User: The target is the C-type lectin domain of human lymphocyte antigen 75: NDASSDKMCPPDEGWKRHGETCYKIYEDEVPFGTNCNLTITSRFEQEYLNDLMKKYDKSLRKYFWTGLRDVDSCGEYNWATVGGRRRAVTFSNWNFLEPASPGGCVAMSTGKSVGKWEVKDCRSFKALSICKK

The starting minibinder is: SREEELRRKAERLKREMDRLLKRFAENPKLRKDAKKALKIFNEPLERFRKSGSFKDFKFLIRQGKIVKKYVKSQ

Predicted complex (target, then binder):
Amino acid sequence: NDASSDKMCPPDEGWKRHGETCYKIYEDEVPFGTNCNLTITSRFEQEYLNDLMKKYDKSLRKYFWTGLRDVDSCGEYNWATVGGRRRAVTFSNWNFLEPASPGGCVAMSTGKSVGKWEVKDCRSFKALSICKK
Amino acid sequence: SREEELRRKAERLKREMDRLLKRFAENPKLRKDAKKALKIFNEPLERFRKSGSFKDFKFLIRQGKIVKKYVKSQ
């Protein structure tokens, strides 16, 4: 961490730098819709997030929201972004037999399939969040 | 009619899913996976049977592909 890295990704605010991107874990477990709309666009990014989540969650029982959801309940999962635009999935990391349901929101586990994407109920399931900037 | 054609296709796909998953149900090590795979297909099938809609049919087809992909990986 040099002074330029701290300016970009302030560690005193909880940000961690990875390349040109900053990531922050929010510790509150919340329903979907209060998270930071995390996008995951490469295997490199997914692998970094796997490590970040494992270092944070030693219990290996927590989930972390992505920004992926199926708004129209048609089985098509897209990234939600600020401003409401949808972006198509270009890299995917679905667990076996996922997406299991239409109309859901997508979280990642730190457990037996670290970082694999699983559909959860957007309202009733609660998970931590990872934001990036 | 279009809906009748879709219903025939859905029922053919159901028979195919049952055949593909039969060996999983007979293997104790794979029985839990077989139950999950049948659920992710049968629930959308029932939804389509009630609605007859193309939207529900498309989702059913996607779920069939997911099950087939899983079966091939075993």

Where do they meet?

Model: Binder helices 2 and 3 lie against two target loops, D72 to E76 and F96 to P102. Here, residues numbered 72 or higher are the target's, and the rest are the binder's. All structures and changes in binding are computed estimates, not measurements.

User: What does L13→E do?

Model: L13, in helix 1, has no lasting target contact. Predicted affinity is essentially unchanged, so the start remains the running best. E13 has no lasting contact either, though F59 loses S101 and the R62–E76 salt bridge disappears.

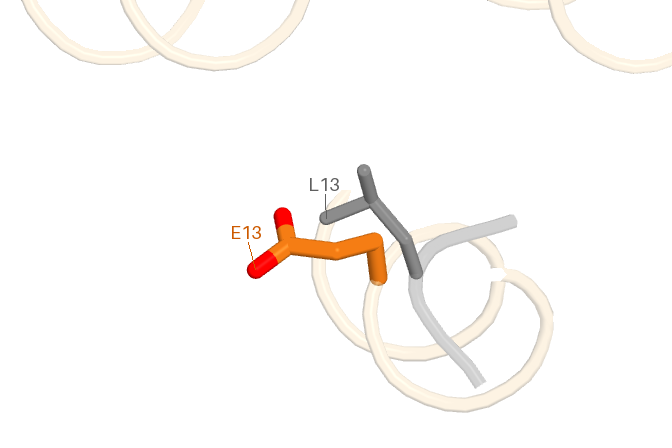
L13→E, with the old side chain gray and the new orange; target residues, blue in other close-ups, are too distant to draw. Throughout, dashed lines are the polar contacts of just the one model drawn; the text counts only contacts that most of the models share.

User: And R47→K, R62→E, I66→L and Y70→L?

Model: R47 grazes S73 and P102, while R62 hydrogen-bonds to the C74 backbone and pairs with E76. I66 rests on L97 and P99, and Y70 on F96 and L97. Predicted affinity decreases, and the mutant cannot be placed reliably. E62 may repel E76, but its effect is not isolated.

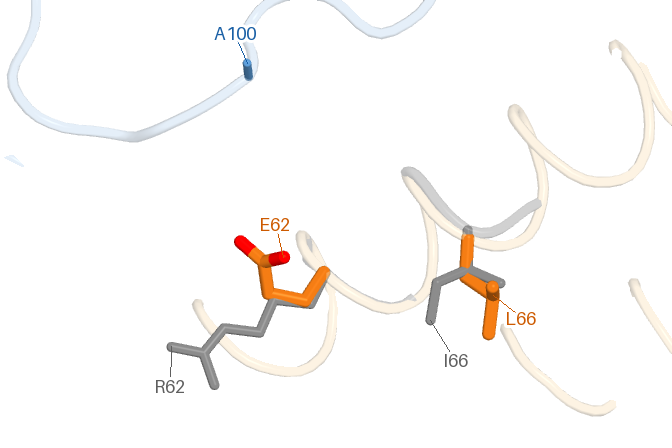
R62→E and I66→L with target A100, the old binder overlaid on the new pose.

User: What about L30→N, D33→N, P44→S and I66→T?

Model: In helix 2, L30 and P44 lack steady contacts and D33 brushes L97; I66 meets L97 and P99. The calculation favors this mutant, which becomes the running best. N33 packs against F96, S44 grazes A100, and T66 keeps L97. R47 settles on P102, F59 reaches A100, and R62 bonds to the G75 backbone, though K36 and A37 loosen from L97 and K55 loses its D72 bond. Removing a helical proline may help, but no edit earns individual credit.

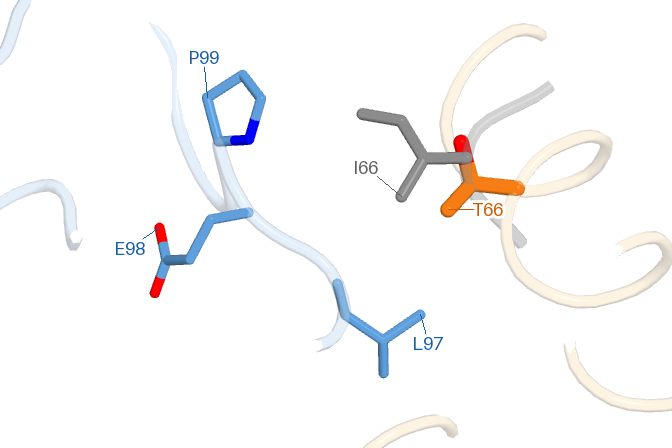
I66→T beside target L97, E98 and P99.

User: How does A37→W fare on that background?

Model: A37 only skims L97. Predicted binding holds steady, and the edit is not kept. W37 covers F96 and L97 while T66 loses L97, so gains and losses may cancel.

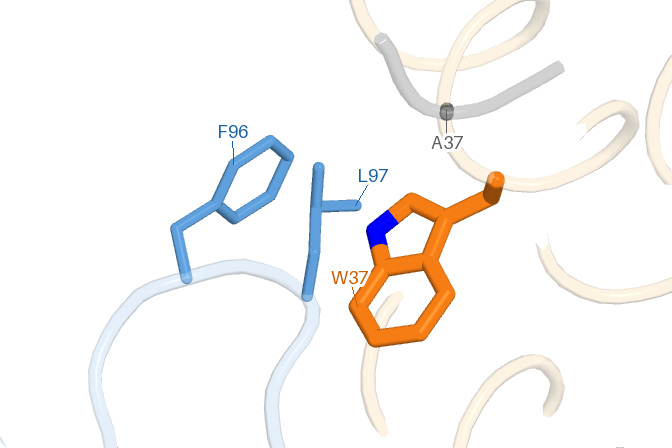
A37→W with target F96 and L97.

User: R47→K with T66→V?

Model: R47 lies against P102, and T66 against L97. Predicted affinity decreases sharply, with no dependable pose. Losing arginine's flat guanidinium group or threonine's hydroxyl could be responsible.

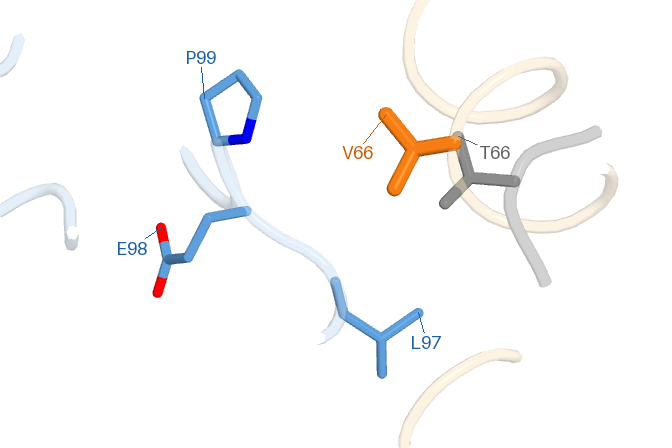
T66→V near target L97, E98 and P99.

User: What happens with K55→R?

Model: K55, in helix 3, touches S73 and C74. The calculation is neutral, so lysine stays. R55 keeps both contacts and hydrogen-bonds to the D72 backbone, perhaps gaining little because water competes for that bond.

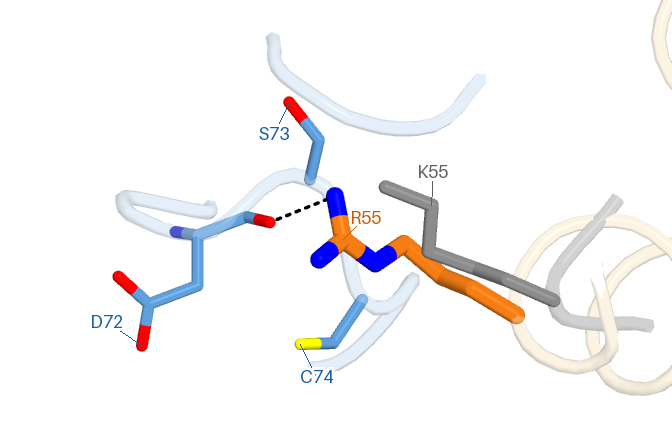
K55→R with target D72, S73 and C74.

User: And A37→V?

Model: A37 sits at the edge of L97. This edit is predicted to weaken binding. Like tryptophan, valine reaches F96 and L97 while T66 loses L97, so the contacts do not clearly explain their different outcomes.

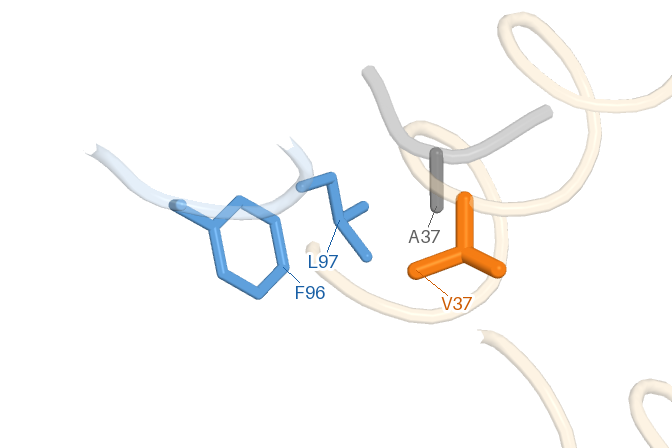
A37→V beside target F96 and L97.

User: What about Y70→L alone?

Model: Y70, in helix 3, leans on F96. Predicted affinity increases, making this the running best. L70 keeps F96, K36 regains L97, and K55 recovers its bond to D72. The smaller hydrophobic side chain may let the helices settle differently.

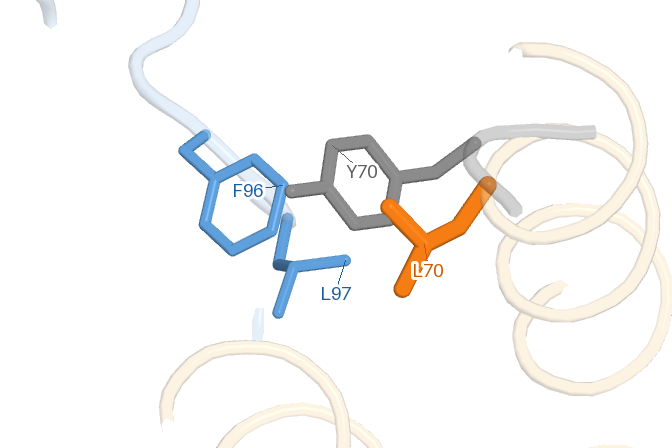
Y70→L with target F96 and L97.

User: Then Q63→W with L70→Y?

Model: Q63 hydrogen-bonds to the P99 backbone, and L70 touches F96. The pair is strongly favored by the calculation and becomes the running best. W63 spreads over L97, P99 and A100, and Y70 meets F96 and L97. K58 packs against C74, and F59 forms a backbone-to-backbone hydrogen bond with it. N33 shifts from F96 to L97, while K36 loosens from both. Only W63 distinguishes this mutant from the earlier running best with Y70, so tryptophan earns the credit, probably by burying a nonpolar patch.

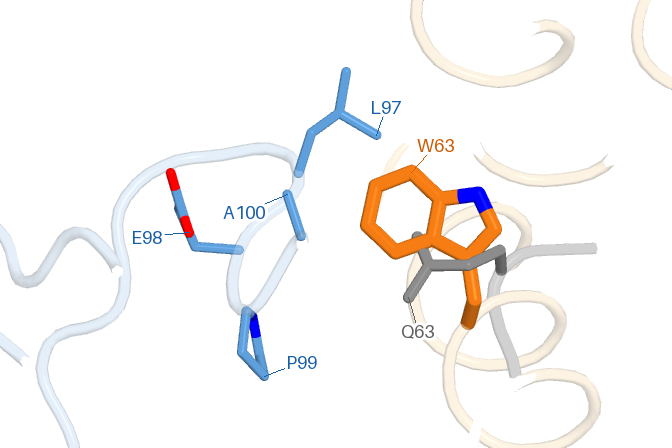
Q63→W against target L97 through A100.

User: What do K36→Y and F59→Y do?

Model: K36 grazes L97, whereas F59 contacts both loops, at C74, G75 and A100 through P102. By the model, this mutant is far less likely to bind, and its placement is uncertain. An added hydroxyl may fit poorly between the loops, though Y36 could also contribute.

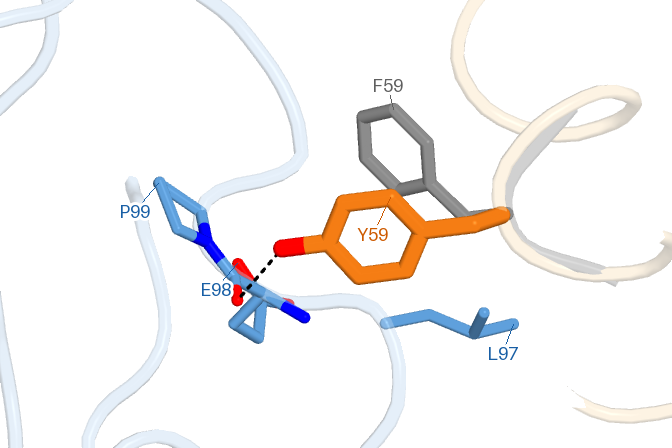
F59→Y with target L97, E98 and P99, the old binder overlaid on the new pose.

User: How about R47→K and W63→R?

Model: R47 touches P102, and W63 covers L97, P99 and A100. The calculation strongly disfavors the pair and finds no reliable pose. A charge probably suits that nonpolar patch poorly, but K47 may share the blame.

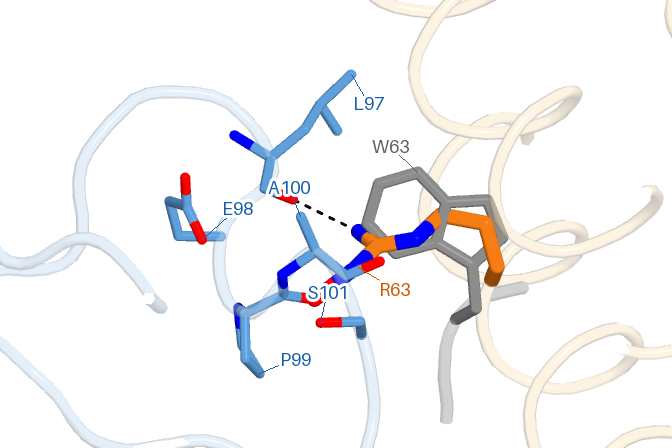
W63→R near target L97 through S101.

User: N33→Y with R47→F?

Model: These helix 2 residues contact L97 and P102, respectively. Predicted affinity decreases greatly, leaving no trustworthy contacts to inspect. The rings may crowd the loop, or the lost positive charge may matter.

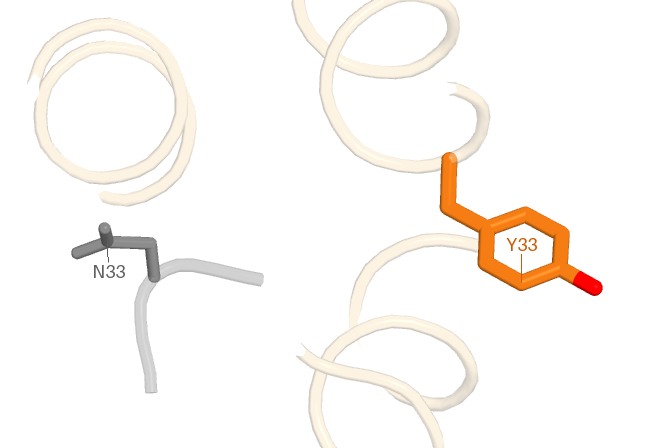
N33→Y, the old binder overlaid on the new pose, with no target residue close enough to draw.

User: And N33→I, I40→L, K55→L and V67→W?

Model: N33 rests on L97. The others make glancing contacts: I40 with A100, K55 with D72 through C74, and V67 with L97. Together the edits are predicted to weaken binding greatly. No convincing pose emerges, so the cause is unclear.

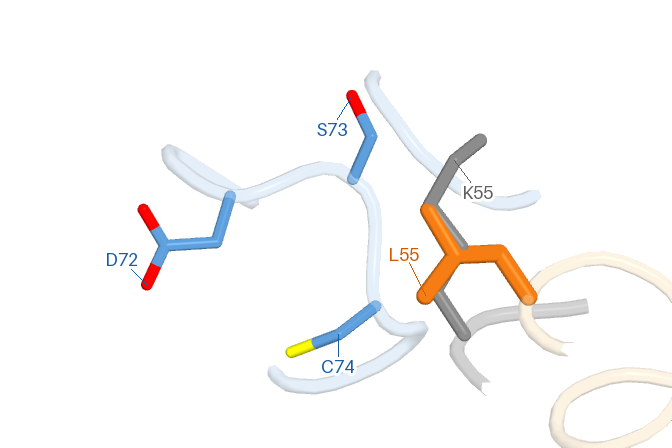
K55→L beside target D72, S73 and C74.

User: What about R47→K with W63→K?

Model: R47 meets P102, and W63 the L97, P99 and A100 patch. The model finds this mutant much less likely to bind and cannot position it reliably. Lysine presumably cannot replace tryptophan's broad face, although the two edits are not separated.

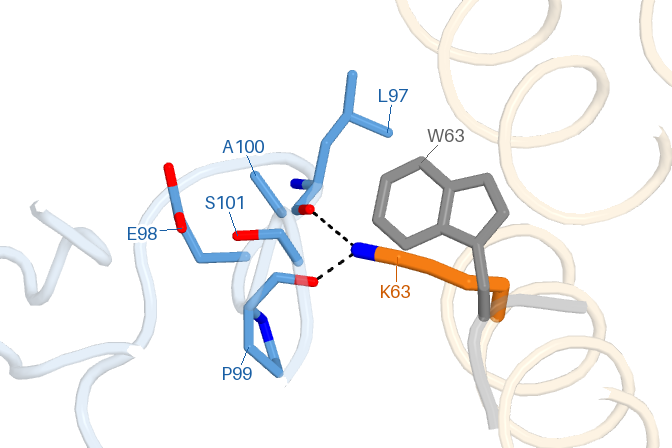
W63→K with target L97 through S101.

User: I40→F, R62→Q, W63→I and T66→V?

Model: I40 brushes A100, R62 holds C74 through E76, W63 covers its patch, and T66 touches L97. Predicted affinity decreases steeply, and the pose is unresolved. Glutamine cannot form the salt bridge and isoleucine offers less surface than tryptophan; either could contribute.

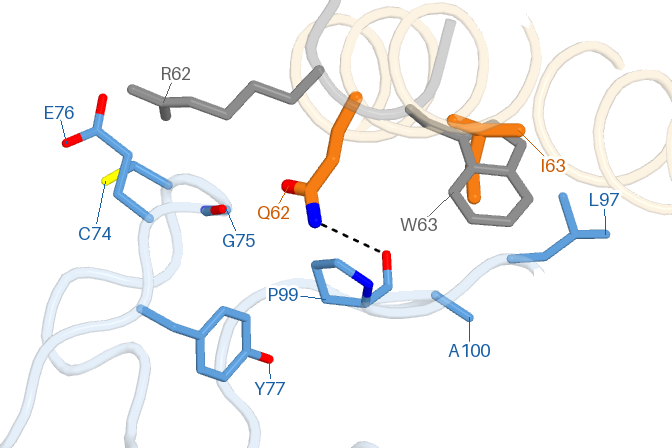
R62→Q and W63→I with target residues including C74, E76, L97 and P99.

User: How do R47→K, W63→Q, T66→I and Y70→F fare?

Model: R47 contacts P102, while W63, T66 and Y70 gather around L97, with Y70 also on F96. The mutant is heavily disfavored by the calculation. K47 keeps P102, I66 keeps L97 and F70 keeps F96, but Q63 merely skims the patch, and the K58 contact and F59 backbone bond with C74 vanish. Losing tryptophan is a plausible cause, though not isolated here.

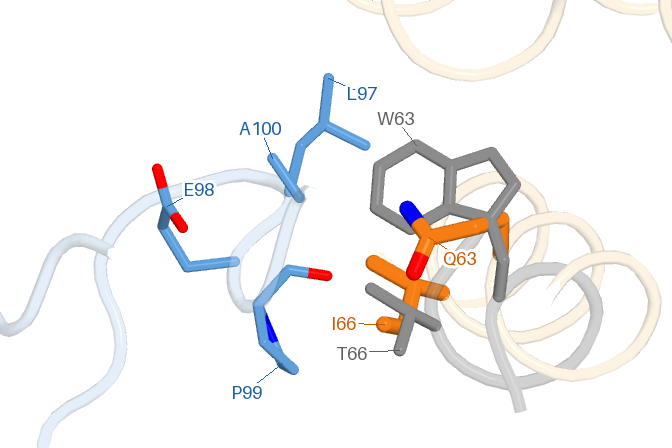
W63→Q and T66→I beside target L97 through A100.

User: And K29→E, K36→E, R62→N and W63→R?

Model: K29 has no steady contact, K36 grazes L97, R62 pairs with E76, and W63 covers L97, P99 and A100. These edits are predicted to weaken binding severely, and no pose is dependable. Replacing a central contact on each loop probably hurts, and the added glutamates may repel the acidic site.

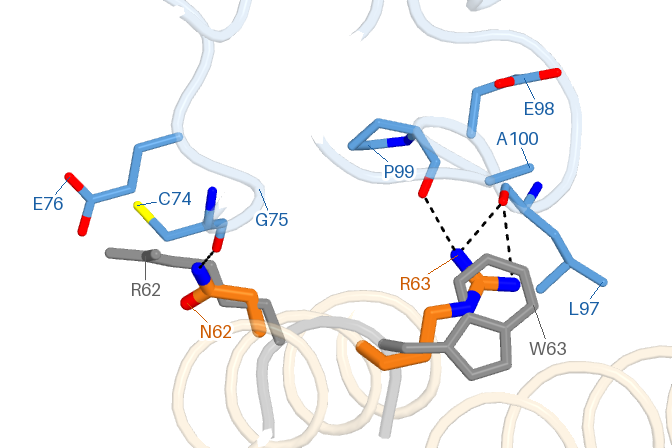
W63→R and R62→N with target C74 through E76 and L97 through A100.

User: Which design is best overall?

Model: The calculation favors the mutant carrying L30→N, D33→N, P44→S, Q63→W and I66→T, with Y70 restored. Its interface is confidently modelled, and its predicted affinity is far above the start's.

Its sequence is: SREEELRRKAERLKREMDRLLKRFAENPKNRKNAKKALKIFNESLERFRKSGSFKDFKFLIRWGKTVKKYVKSQ

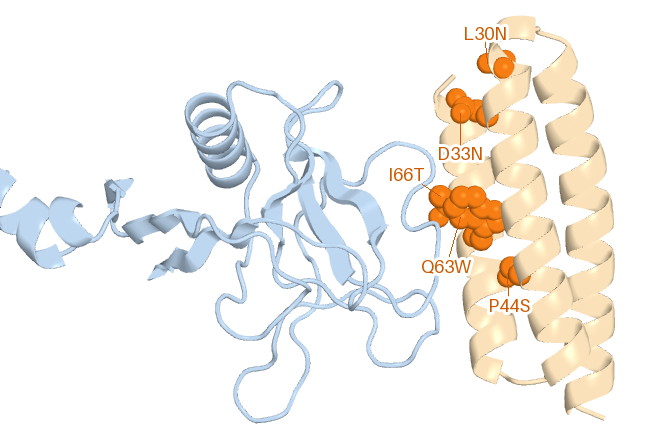
The final complex, with the target pale blue, the binder pale orange and side chains that differ from the start as orange spheres.

User: What does this target want from a binder?

Model: The predictions favor a helix 3 that engages both loops. The clearest preference is for tryptophan at 63, over L97, P99 and A100. Beside it, the F59 ring bridges the loops, positively charged R62 holds E76 and the C74 backbone, and K58 rests on C74. Small T66 touches L97, and position 70 supplies a hydrophobic contact with F96; leucine is favored there alongside Q63 but untested with W63. Helix 2 adds N33 against L97 and R47 against P102.

The predictions give no reward for enlarging A37. They disfavor every mutant that replaces R47, F59, R62 or W63, including those with a charge at 63. Those replacements all come with other edits, so their individual costs remain uncertain.